Substitutions in a nanobody designed against a mycobacterial sensor domain-containing protein

The target was a sensor domain-containing protein from Mycobacteriaceae: MGAQQDRLGEILRGMGYSEADQPPHPKLDAMPPEAREKVINLYRALGGIHPDPPLRTGPWDSAYAGNLVVELDESAHFNRYRATTLETDWAQRLPWRNSYITYAVEFEDDCRKRSYGKYWTTASCEQQFGPPGPNGVLDGAGSPRWKQRALYDAMRDITALHGGVRMVRLSIYDSLGGVPLGAVLDGKAALNANALSALIDERTLG

The starting nanobody, numbered sequentially rather than by an antibody scheme, was: QVQLQESGGGLVQAGGSLRLSCAASGSLFSLYPMGWYRQAPGKQREFVAISFGETLNYAGSVKGRFTISRDNAKNTVYLQMNSLEPEDTAVYYCNVLKSLNHYWGQGTQVTVSA

All structures and binding outcomes here were computed, and none was measured in an assay.

The first variant combined L31M in CDR1 with F52L in CDR2. Binder L31 had touched target T88 and Q92 and made a backbone hydrogen bond to R97, while binder F52 lay against target N98 and I101. Per the model, the pair probably lowered affinity greatly. No reliable binding pose emerged, so although both substitutions stayed hydrophobic, side-chain shape may have mattered.

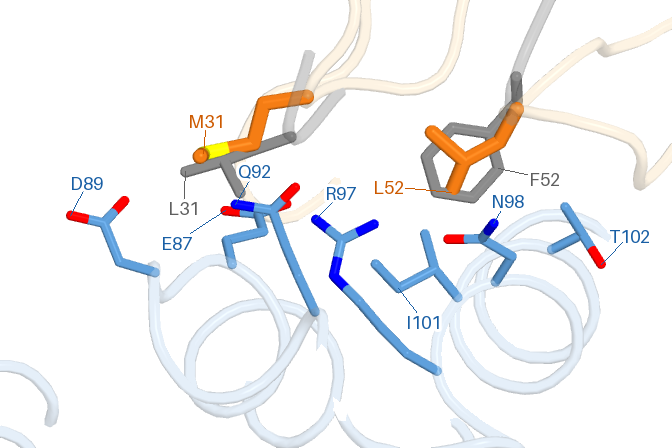
L31M and F52L near target Q92, R97, N98 and I101, with old side chains gray, new ones orange and target residues blue. Each close-up shows one of several predicted models, with close polar atoms joined by dashes; the discussion ignores those that don't recur across predictions.

L28Y and L31I changed two CDR1 leucines, one grazing target D89 and the other contacting T88, Q92 and R97. Predicted affinity decreased relative to the parent, the best design so far. Neither new residue held a contact, and the binder shifted, losing side-chain hydrogen bonds from its S99 to target T84 and E87. The altered loop may have supported the original pose less well.

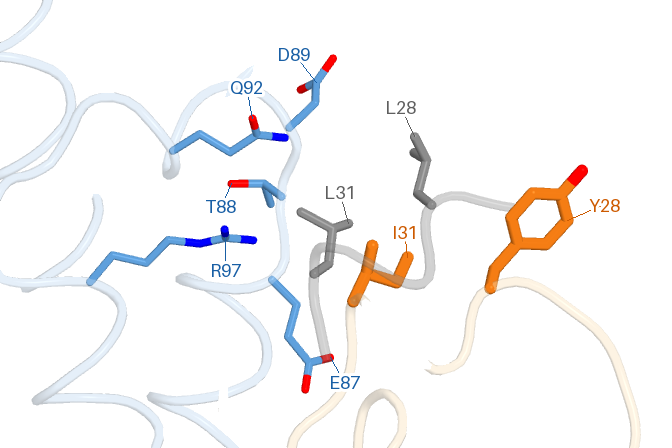
L28Y and L31I near target T88, D89, Q92 and R97.

Y32F removed a hydroxyl from the CDR1 ring resting on target E87, and F52Q replaced the ring against target N98 and I101. This binder was expected to bind far less avidly than the parent. It could not be placed with confidence, leaving the cause unclear.

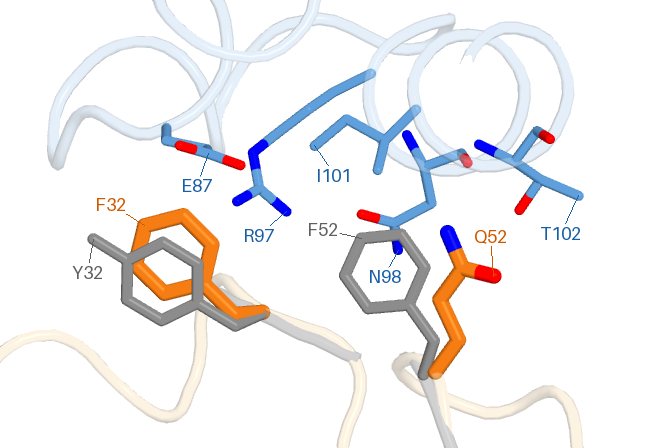
Y32F and F52Q, overlaid on the parent's pose, near target E87, N98 and I101.

Y32N removed the ring on target E87, while N101S shortened a CDR3 residue hydrogen-bonded to target R80. In the model, these substitutions probably lowered affinity. Both new residues only brushed those partners and the pose moved, suggesting that the smaller side chains lacked reach.

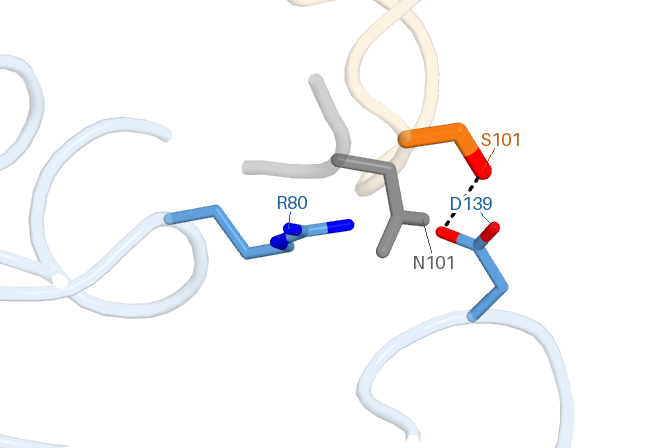
N101S near target R80 and D139, with the parent overlaid on the new pose.

S30N changed a CDR1 residue grazing target Q92, and L100I a CDR3 residue nestled against target R80, A104, V105 and E108. Computed affinity fell far below the parent's. In a shifted pose, binder N30 had no stable partner and I100 met target R80 and Y81. The loss of binder L31's contacts with target Q92 and R97 may have contributed.

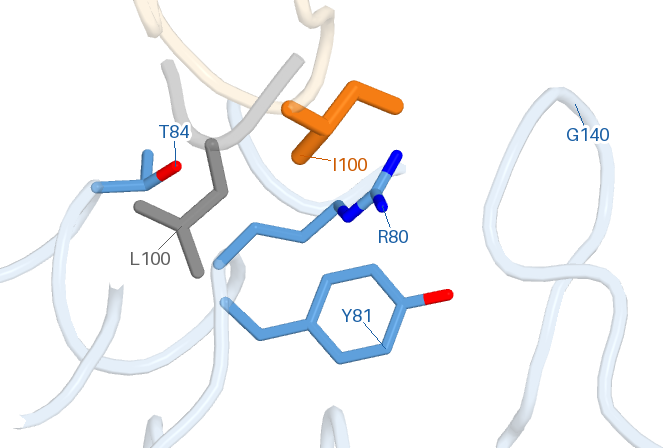
L100I near target R80, Y81 and T84, with the parent overlaid on the new pose.

F29S in CDR1 and H102F in CDR3 replaced two residues without lasting target contacts. The variant was predicted to bind far more avidly and became the parent. Binder S29 remained unengaged, but F102 settled against target R80 and V105. The pose shifted, bringing binder P33 and framework Y37 to target V105, and framework F47 to target E106. Similar contacts had appeared in less favored variants, so the shift alone seemed insufficient. The phenyl ring plausibly suited the valine and the arginine's aliphatic stem, although its effect was not separated from that of F29S.

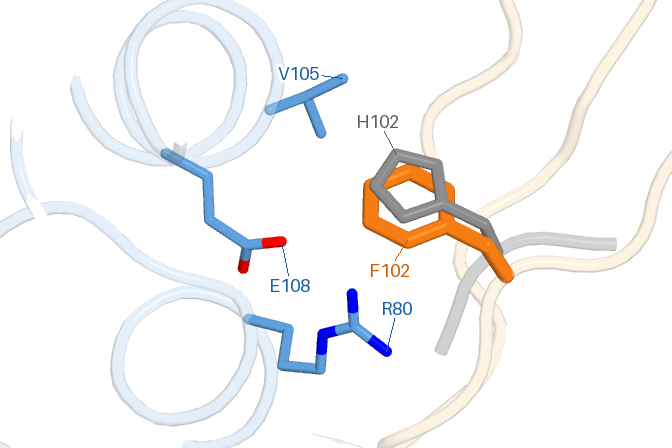
H102F near target R80, V105 and E108, with the previous parent overlaid on the new pose.

Y58Q altered a CDR2 residue skimming target E106, and L97Y enlarged a CDR3 residue against target R80 and V105. Per the model, affinity probably dropped sharply. No dependable pose was found; the tyrosine may have crowded a patch already shared with binder F102.

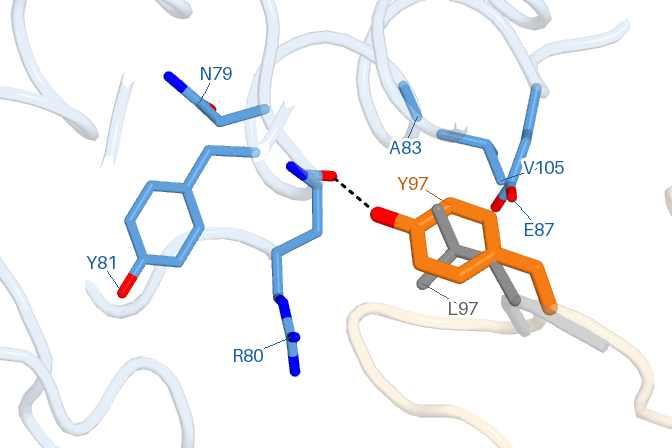
L97Y near target R80, A83 and V105.

K98N and L100Y both lay in CDR3, where the lysine grazed target E87 and the leucine now sat against target L46, Y81 and T84. Predicted affinity decreased greatly relative to the parent. The binding geometry was uncertain, though tyrosine may have been too bulky for the leucine's site.

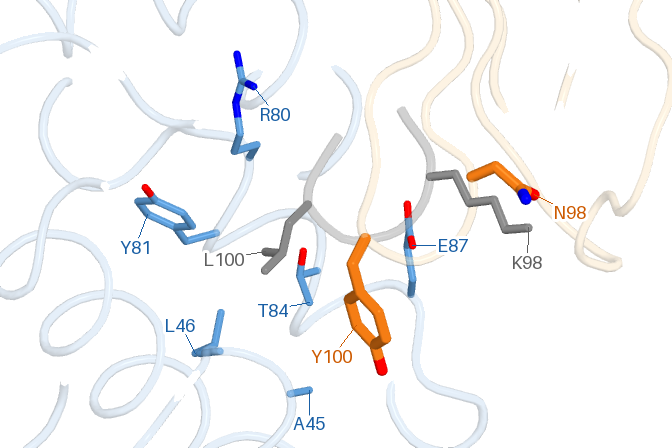
K98N and L100Y near target L46, Y81, T84 and E87.

I50F enlarged a CDR2 residue touching target T102 and V105, and S99Y a CDR3 residue whose backbone hydrogen-bonded to target T84 and E87. This binder was expected to bind much less avidly than the parent. It had no convincing pose, perhaps because an added ring obstructed close packing.

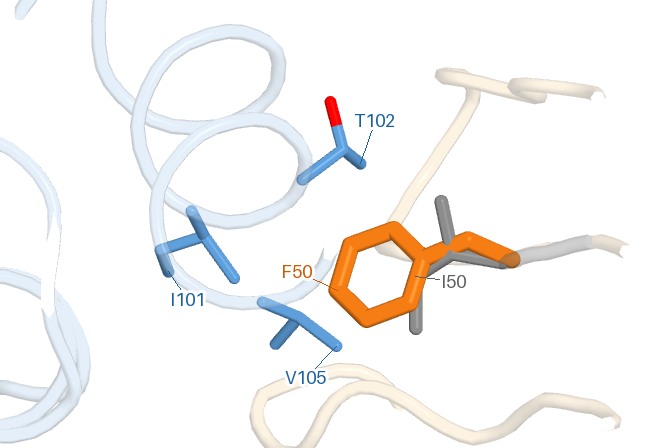
I50F, overlaid on the parent's pose, near target I101, T102 and V105.

P33K replaced the CDR1 proline on target I101 and V105, and G53A a CDR2 glycine just reaching target N98. The model indicated a probable large loss of affinity. No pose was trustworthy, but a charged lysine would plausibly suit those nonpolar target side chains poorly.

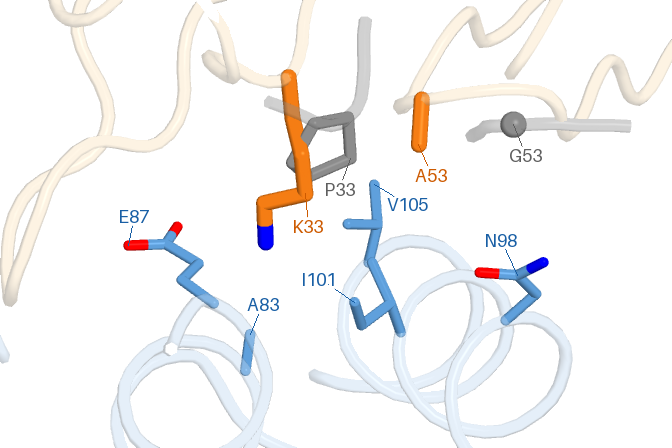
P33K and G53A near target N98, I101 and V105.

N101S changed a residue now only brushing target R80 and D139, while F102R replaced the ring on target R80 and V105. Computed affinity decreased steeply relative to the parent. The complex could not be modelled reliably; the new arginine may have sacrificed nonpolar packing and repelled target R80.

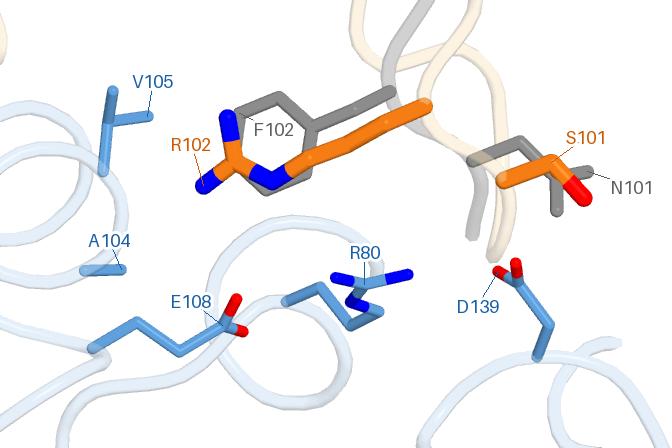
N101S and F102R near target R80, V105 and D139.

T55S and N57R lay in CDR2, where the threonine touched target N98 and T102 and the asparagine hydrogen-bonded to target E106. The variant was predicted to bind more avidly, and both substitutions were carried forward. Binder R57 formed a salt bridge with target E106 and lay along Y103 and F107. Binder S55 kept the threonine's contacts and added a hydrogen bond to target T102, while binder E54 gained one to target N98. Arginine's charge and reach offered a likely explanation, but either substitution could have contributed.

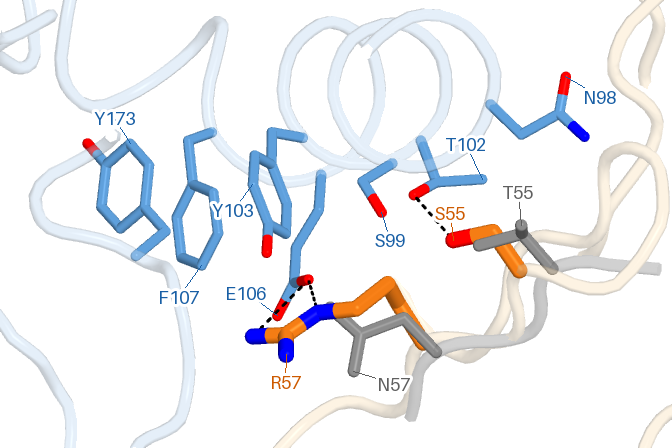
T55S and N57R near target N98, T102, Y103, E106 and F107.

P33Y replaced the proline against target I101 and V105, and S55I the serine bonded to target T102. Per the model, they probably weakened binding greatly. No credible pose resulted. Both sites may have had little spare room, and isoleucine lacked a hydroxyl for the hydrogen bond.

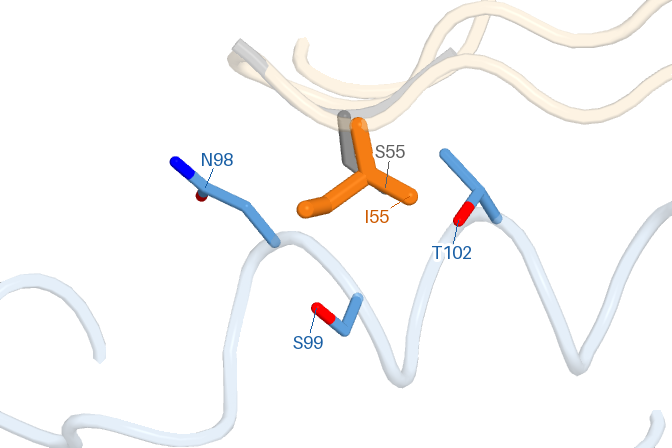
S55I, overlaid on the parent's pose, near target N98, S99 and T102.

S51K changed a CDR2 residue grazing target T102, and L100R the leucine against target L46, Y81 and T84. Predicted affinity fell far below the parent's. Binder K51 found no steady partner. Binder R100 kept the leucine's contacts and hydrogen-bonded to the backbone of target A45, but approached target K147. Repulsion between these positive charges may have contributed, as may the loss of hydrogen bonds from CDR2 to target N98 and T102.

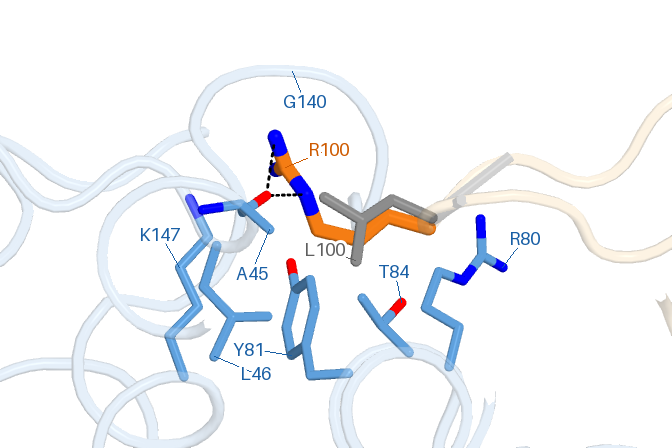
L100R near target A45, L46, Y81, T84 and K147.

Y32N and L100K replaced the ring on target E87 and the leucine against target L46, Y81 and T84. This binder was expected to bind far less avidly than the parent. Binder N32 lost contact, and K100 bonded to the backbone of target A45 but gave up the leucine's packing. Binder S55 also left target T102. The new hydrogen bond apparently could not offset these losses.

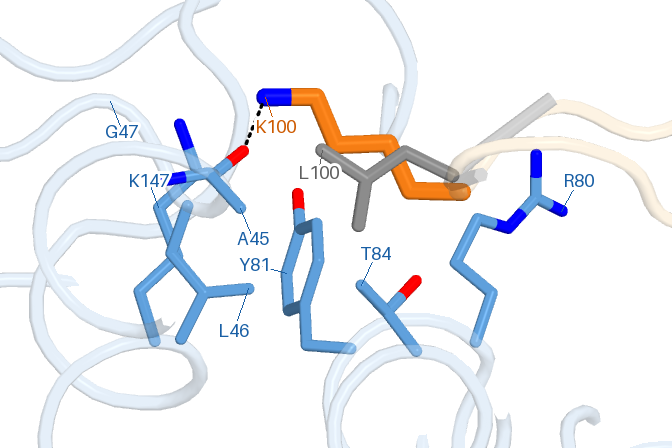
L100K near target A45, L46, Y81 and K147.

L97G removed a side chain resting on target R80, and L100P replaced the leucine whose backbone bonded to target T84. In the model, affinity probably declined greatly. The binder had no well-defined pose. Glycine's flexibility and proline's constrained backbone, which lacks an amide hydrogen, could each have disturbed CDR3.

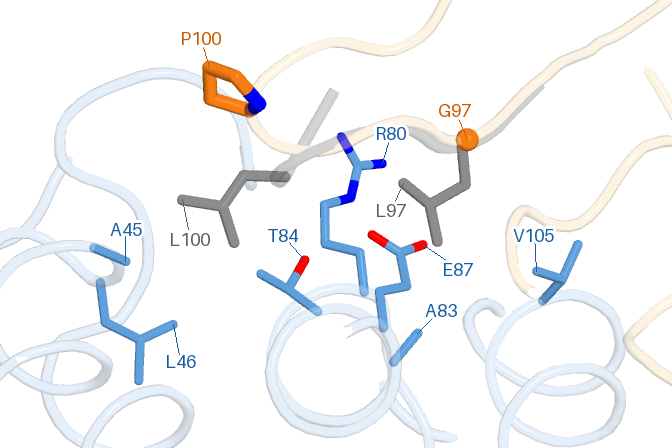
L97G and L100P, overlaid on the parent's pose, near target L46, R80 and T84.

F52N replaced the ring against target R97, N98 and I101, and S99Y the serine whose backbone bonded to target E87. Computed affinity decreased relative to the parent. Binder N52 hydrogen-bonded to target N98 and still touched I101, while binder Y99 made backbone bonds to target T84 and E87. Binder P33 lost target V105, so reduced nonpolar packing may have outweighed the polar gains.

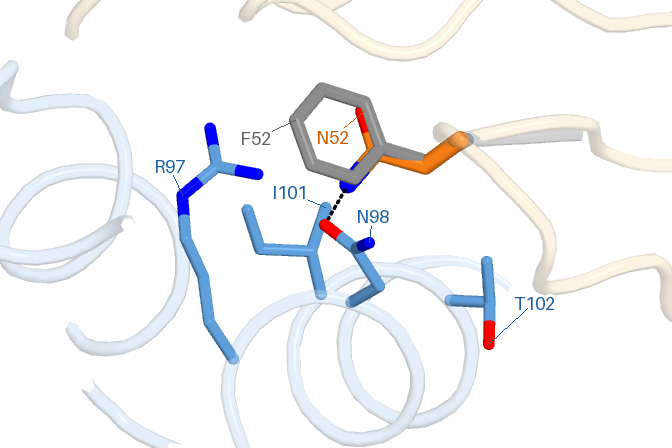
F52N near target R97, N98 and I101.

The best design overall carried F29S, T55S, N57R and H102F. It had a confidently modelled interface and was predicted to bind far better than the starting nanobody: QVQLQESGGGLVQAGGSLRLSCAASGSLSSLYPMGWYRQAPGKQREFVAISFGESLRYAGSVKGRFTISRDNAKNTVYLQMNSLEPEDTAVYYCNVLKSLNFYWGQGTQVTVSA

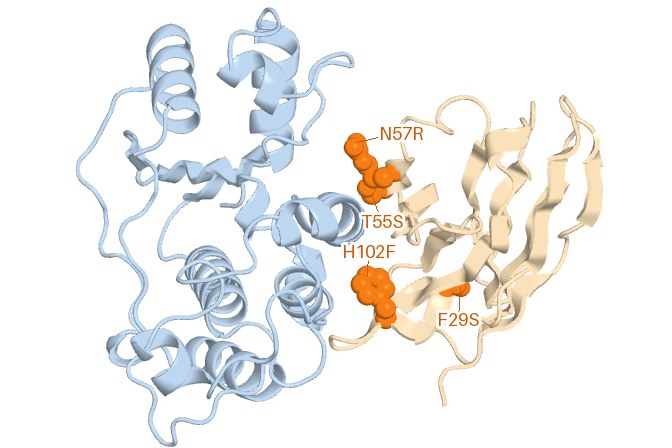
The final complex, with the target pale blue, the binder pale orange and the substituted side chains as orange spheres.

Against this target, the predictions favored nonpolar cover over target I101, T102 and V105, supplied by a compact P33, an aliphatic I50 and an aromatic F52 on the binder. In CDR3 they favored L97 and F102 against target R80, and leucine at position 100 against target L46, Y81 and T84, with the loop's backbone hydrogen-bonding to target T84 and E87. In CDR2 they favored a small hydroxyl-bearing residue at 55 beside target T102 and a long, positive one at 57 beside target E106. The binder's aromatic Y32, Y37 and F47 completed the interface at target E87, V105 and E106, respectively.

The predictions disfavored variants with positive charge at binder positions 33, 100 or 102, added rings at 33, 50, 97, 99 or 100, or lost rings at 32 or 52. Because every substitution was tried with a partner, each of these single-position preferences remained an inference.